Q: The target is peroxiredoxin, with this sequence: MIEIGTVVEDFELKDQNEQSFKLSEFRGKKVLLSFHPLAWTSVCEKQMQSLEVNQDVFESLNTVAVGVSVDSVPCKKAWAEHIGIKKTRLLCDFWPHGKVAELLKVFRHFNGFSERANIIVDENGIVIFAKVYPIHELPDINEIIEFLKGR

The starting minibinder has this sequence: GLRKELQDAIADAENKIGKNLDAYEKGVAKHSYLKRLFKPLKAQYFQAVRYAKEKLAMKNPSDDDYEGILLFLEQMRDAFKALGKAIKKANQ

A: All structures and binding effects here are computed estimates that would need confirming by experiment.

Q: Does changing binder Glu67 to Met make a tighter or a looser binder than the start?

A: Neither; predicted affinity is about the same, so the start remains the working design. Glu67, in helix 3, only grazes target Ile135 and His136, and methionine finds no lasting partner. A salt bridge appears between binder Asp64 and target Arg108, with no evident net benefit.

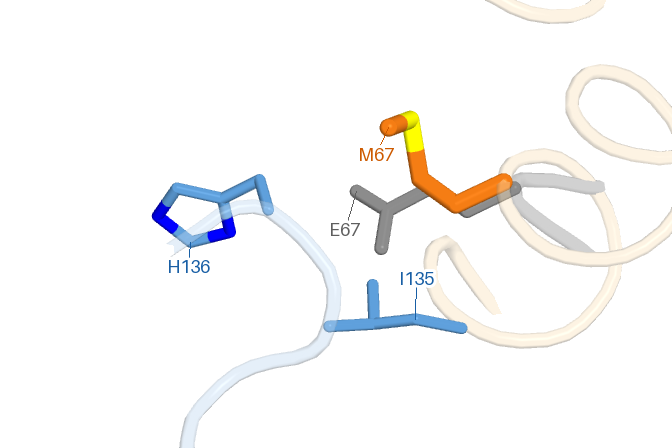
Binder Glu67 to Met near target Ile135 and His136, with the old side chain gray, the new one orange and target residues blue. Each close-up shows one of several predicted models, with close polar atoms joined by dashes; the text goes by what most predictions agree on, which may be fewer bonds.

Q: If you tried Gln75 to Ala in the binder, what would you anticipate?

A: A predicted improvement, and this candidate becomes the working design. In helix 3, Gln75 lies against target Leu38, Ala39 and Trp40, hydrogen bonding to the Ala39 backbone and to target Asp71. Alanine keeps only the Leu38 contact, but binder Leu37 now reaches target Pro74, and binder Pro40 meets target Ser72 and Phe94. The smaller side chain may let helix 2 settle closer, outweighing the lost hydrogen bonds.

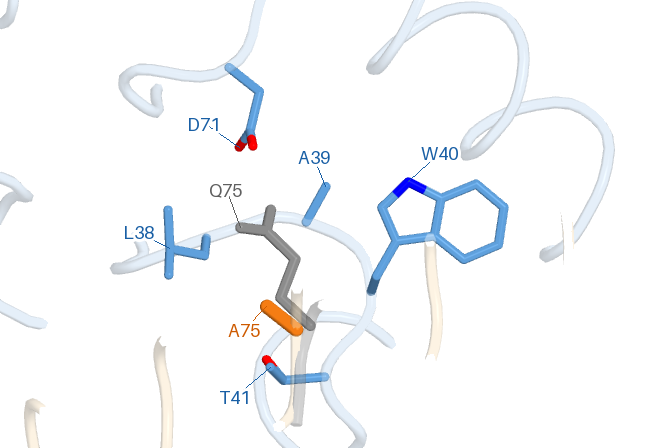
Binder Gln75 to Ala with target Leu38, Ala39, Trp40, Thr41 and Asp71.

Q: Would you rate binder Leu37 to Phe as positive, negative or null for affinity?

A: Null, by the predictions, so leucine stays. From helix 2 it rests on target Pro74 and Cys75. Phenylalanine keeps both and extends to target Ala78, but the extra hydrophobic surface seems to add little.

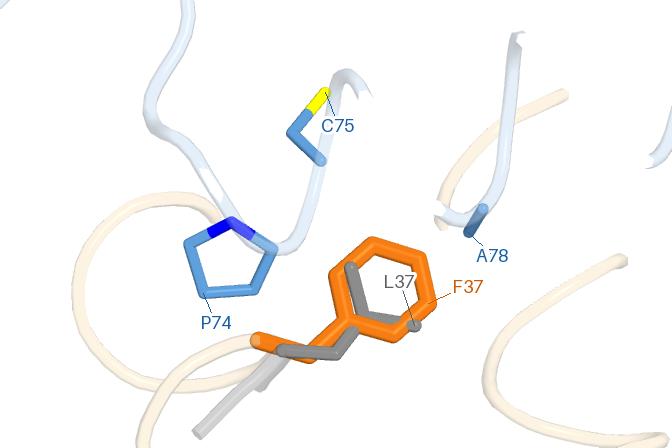
Binder Leu37 to Phe with target Pro74, Cys75 and Ala78.

Q: True or false: binder Leu71 to Ala would boost affinity.

A: False; predicted affinity goes down, and Leu71 is retained. This helix 3 leucine nestles against target Pro37, Thr41 and Ile135. With alanine, the binder adopts a different pose in which that position merely brushes target Ala78. Leucine's nonpolar bulk probably helps hold the binder in place.

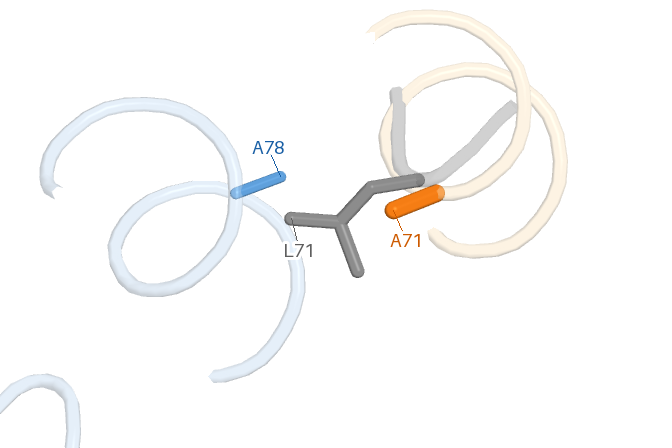
Binder Leu71 to Ala near target Ala78, with the old binder laid onto the new pose.

Q: Is a binder with Arg36 to Glu and Leu71 to Phe worse than the working design?

A: Yes, it is predicted to be far worse, and both mutations are dropped. Before, Arg36 in helix 2 leans on target Pro74, and Leu71 on target Pro37, Thr41 and Ile135. Afterward the binder cannot be placed reliably, so there are no new contacts to interpret. The charge reversal, an oversized ring or both could be responsible.

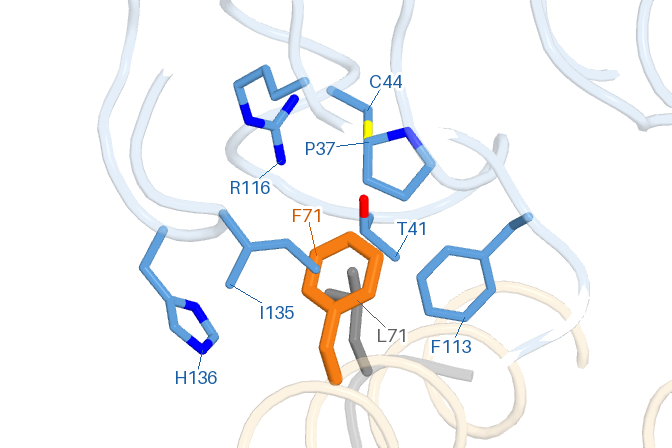
Binder Leu71 to Phe amid target residues including Pro37, Thr41, Phe113 and Ile135.

Q: Does Tyr33 to Phe make the binder tighter or looser?

A: Tighter, as modelled, and it is carried forward. Tyr33 in helix 2 skims target Ala78, whereas phenylalanine sits against target Pro74 and Lys77. Without the hydroxyl, the ring may better suit the nonpolar surface of proline and the hydrocarbon stretch of lysine.

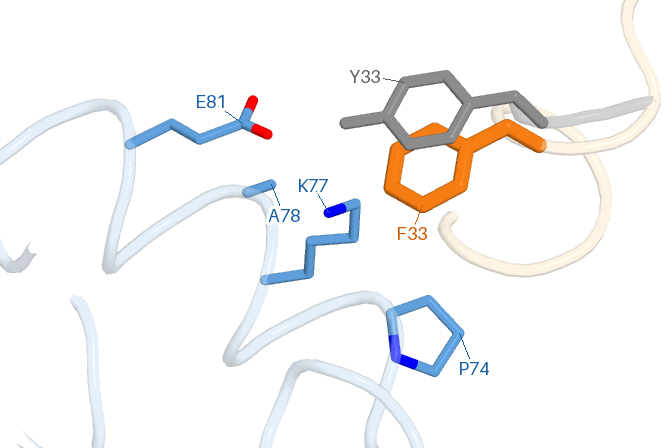
Binder Tyr33 to Phe with target Pro74, Lys77, Ala78 and Glu81.

Q: What would you anticipate from binder Asp78 to Asn?

A: An improvement in computed binding, so it joins the working design. Both side chains reach from helix 3 to target Trp40, but asparagine also hydrogen bonds to that residue's backbone. Its amide can donate a hydrogen bond where a carboxylate cannot, and a neutral group is probably easier to bury.

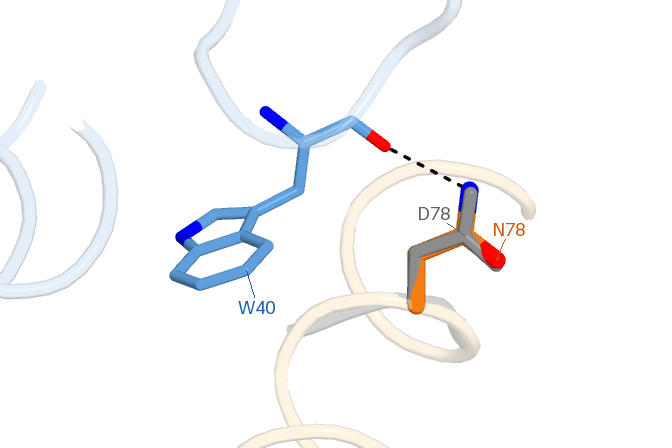
Binder Asp78 to Asn beside target Trp40.

Q: Rate binder Gln47 to His together with Tyr51 to Ile: positive, negative or null?

A: Positive, in the predictions, and both helix 2 mutations are kept. Gln47 has no consistent partner, while histidine lightly touches target Asn111. Isoleucine contacts that same asparagine, as tyrosine does, and binder Asp64 loses its salt bridge to target Arg108. These contacts do not explain the gain or show which mutation supplies it.

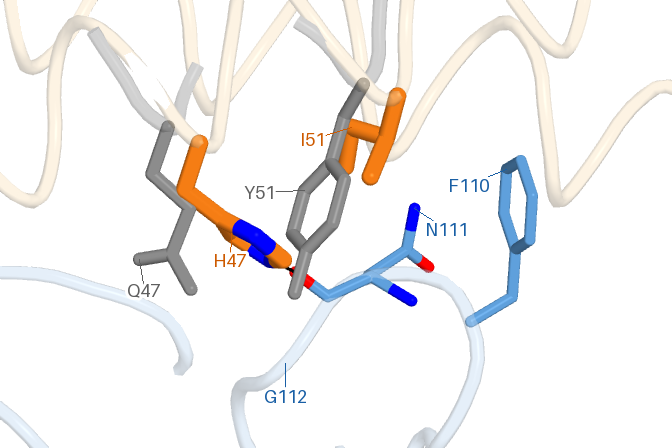
Binder Tyr51 to Ile and Gln47 to His with target Phe110, Asn111 and Gly112.

Q: True or false: binder Leu37 to Ile would raise affinity.

A: False; predicted affinity falls sharply, so leucine stays. Isoleucine holds on to target Pro74 but loses target Cys75, and binder Met58 and Asp65 both come away from target Phe110. Branching next to the backbone may fit poorly here and shift the binder enough to disturb distant contacts.

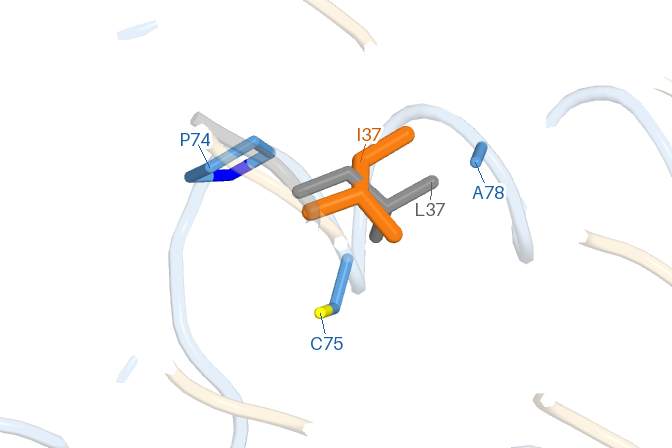
Binder Leu37 to Ile with target Pro74, Cys75 and Ala78.

Q: Is the binder with Lys55 to Val worse than the working design?

A: No, it is predicted to be better, and it takes over. Either helix 2 residue lies against target Phe110, but compact, uncharged valine plausibly suits the aromatic ring better. Binder Asp64 regains its salt bridge to target Arg108, and binder Glu74 hydrogen bonds to the backbone of target Ser42, although binder Asp65 leaves Phe110.

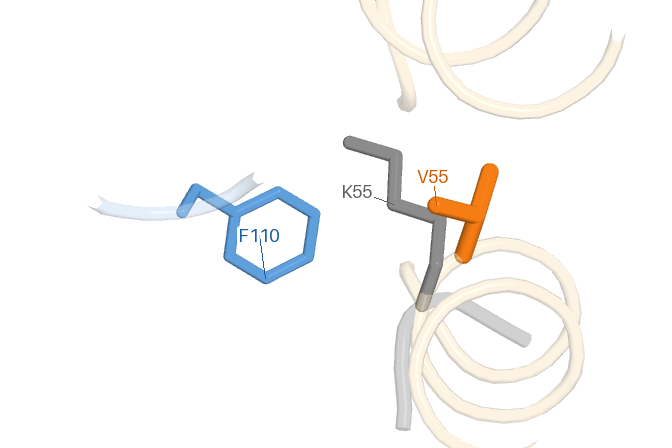
Binder Lys55 to Val beside target Phe110.

Q: With Val55 in the binder, does Leu37 to Ile give tighter or looser binding?

A: Looser, as computed, and it is again set aside. Isoleucine still touches target Pro74 without reaching target Cys75. A new hydrogen bond from binder His47 to the backbone of target Asn111 does not compensate. Since the two isomers are the same size, shape seems to be what matters.

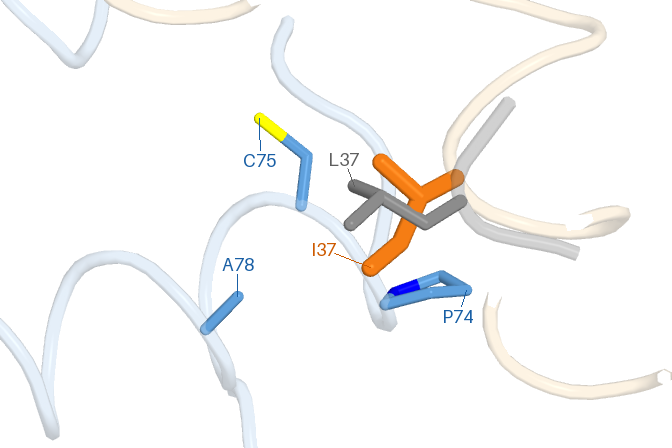
Binder Leu37 to Ile alongside target Pro74, Cys75 and Ala78.

Q: What outcome would you expect from binder Arg36 to Lys plus Ala79 to Pro?

A: A large predicted decline, so neither is kept. Arg36 forms a salt bridge with target Glu18 and rests on target Pro74; lysine loses the bridge and scarcely reaches Pro74. Binder Pro79 still meets target Trp40, as alanine does, but proline lacks a backbone NH and may distort helix 3. Binder Phe33, Leu37 and Pro40 also lose target Pro74, Cys75 and Phe94, respectively. Either mutation could be to blame.

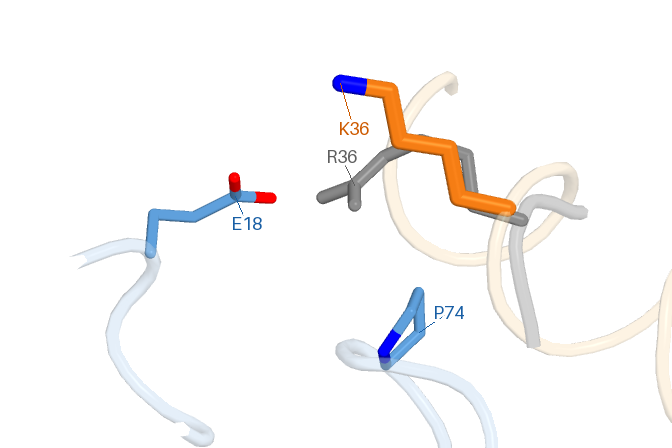
Binder Arg36 to Lys with target Glu18 and Pro74.

Q: Is binder Phe72 to Gly positive, negative or null for affinity?

A: Null is the prediction, leaving the working design unchanged. Phe72 in helix 3 covers target Leu38 and Phe113, while glycine makes only glancing contact with Leu38. Binder Leu71 picks up target Phe113, which may offset the missing ring.

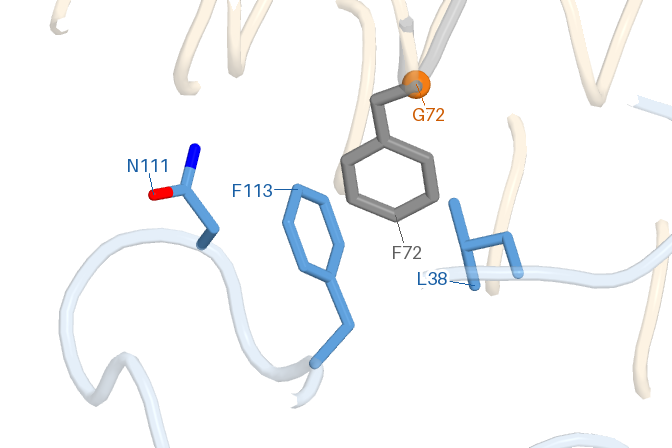
Binder Phe72 to Gly with target Leu38, Asn111 and Phe113.

Q: True or false: binder Gly68 to Ser would strengthen binding.

A: False; modelled affinity stays about level, and glycine remains. Gly68 in helix 3 is just within reach of target Arg108, Asn111, Phe113 and Ile135. Serine hydrogen bonds to Arg108, but that may only repay the cost of taking its hydroxyl out of water.

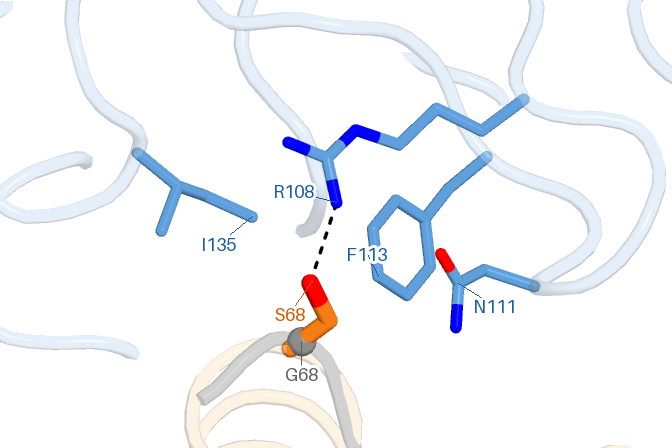
Binder Gly68 to Ser with target Arg108, Asn111, Phe113 and Ile135.

Q: Is the candidate that returns binder His47 to Gln worse than the working design?

A: No, it is predicted to be roughly equivalent, and His47 stays. Both residues only brush target Asn111 and Gly112, though with glutamine, binder Glu54 gains contact with target Phe110. This suggests that Tyr51 to Ile matters more in the earlier pair, although the surrounding design now differs.

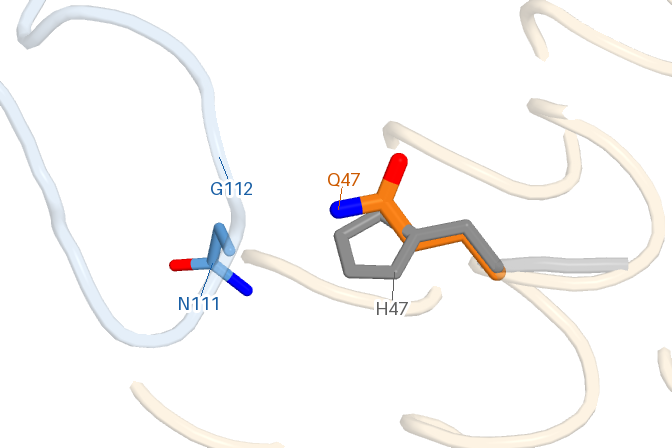
Binder His47 to Gln with target Asn111 and Gly112.

Q: Do Ile69 to Ala and Phe72 to Gly together make the binder tighter or looser?

A: Tighter, by prediction, and both helix 3 mutations are adopted. Position 69 grazes target Asn111 either way, while position 72 gives up target Phe113 and most of its contact with target Leu38. Binder Leu71 takes up Phe113, binder Glu54 meets target Phe110, and binder His47 hydrogen bonds to the backbone of target Asn111 as binder Ile51 leaves that residue. Since Phe72 to Gly alone is neutral, trimming Ile69 probably contributes, by itself or in combination.

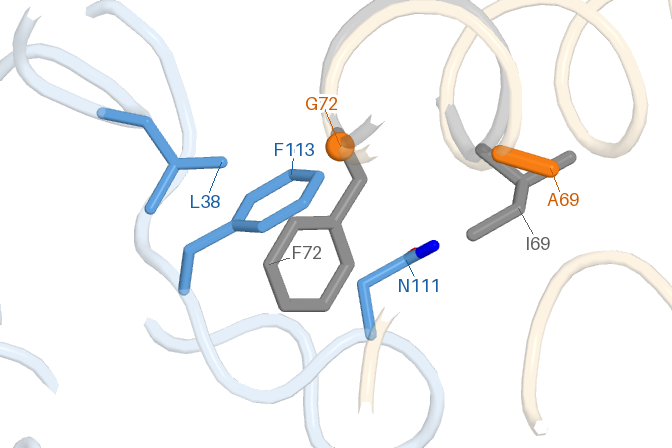
Binder Phe72 to Gly and Ile69 to Ala with target Leu38, Asn111 and Phe113.

Q: What would you anticipate from binder Ile51 to Ala with Glu67 to Trp?

A: Essentially no change in predicted binding, so neither is adopted. Alanine retains little of isoleucine's contact with target Phe110. Tryptophan settles on target His136, where glutamate only skims His136 and Ile135. Binder Leu71 gains target Leu38, and binder Phe33 loses target Ala78. The gains and losses may cancel.

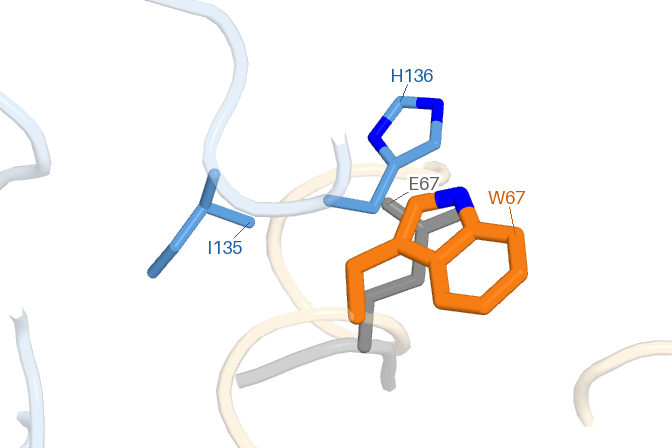
Binder Glu67 to Trp with target Ile135 and His136.

Q: Which design comes out best overall?

A: The one carrying Tyr33 to Phe, Gln47 to His, Tyr51 to Ile, Lys55 to Val, Ile69 to Ala, Phe72 to Gly, Gln75 to Ala and Asp78 to Asn. It is predicted to bind far better than the start, with a confidently modelled interface.

Its sequence is: GLRKELQDAIADAENKIGKNLDAYEKGVAKHSFLKRLFKPLKAQYFHAVRIAKEVLAMKNPSDDDYEGALLGLEAMRNAFKALGKAIKKANQ

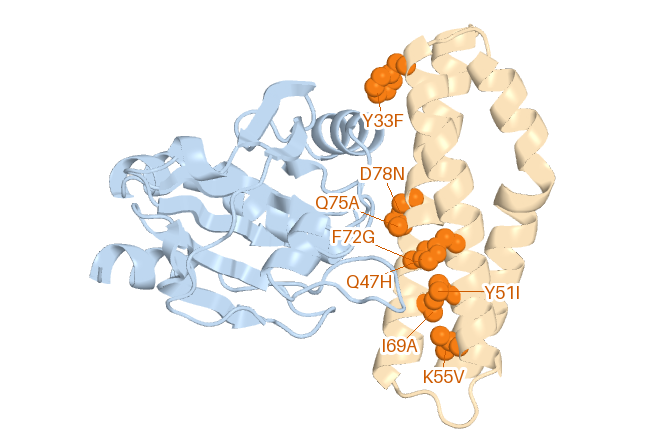
The whole final complex, with the target pale blue, the binder pale orange and side chains that differ from the start as orange spheres.

Q: What does this target want from a binder?

A: The predictions favor well-fitted nonpolar side chains along two helices. In helix 2, binder Phe33 and Leu37 cover the target helix around Pro74, and binder Pro40 meets target Ser72 and Phe94. Binder Ile51, Glu54 and Val55, with Met58 in the adjoining loop, gather around target Phe110. In helix 3, binder Leu71 appears to be an anchor against target Pro37, Thr41, Phe113 and Ile135.

Nearby, the predictions favor small residues: binder Ala75 against target Leu38, and binder Ala69 and Gly72 as a pair. Target Trp40 is met by binder Ala79 and Ala82, and by a neutral amide at binder position 78 that bonds to its backbone. The best design also has salt bridges from binder Arg36 to target Glu18 and from binder Asp64 to target Arg108, plus hydrogen bonds from binder His47 and Glu74 to the target backbone.

In the binder, the predictions argue against isoleucine at 37, alanine at 71 and a return to glutamine at 75. They strongly disfavor Glu36 with Phe71, and Lys36 with Pro79, though only as pairs. An added contact, as with Phe37 or Ser68, does not by itself promise tighter predicted binding.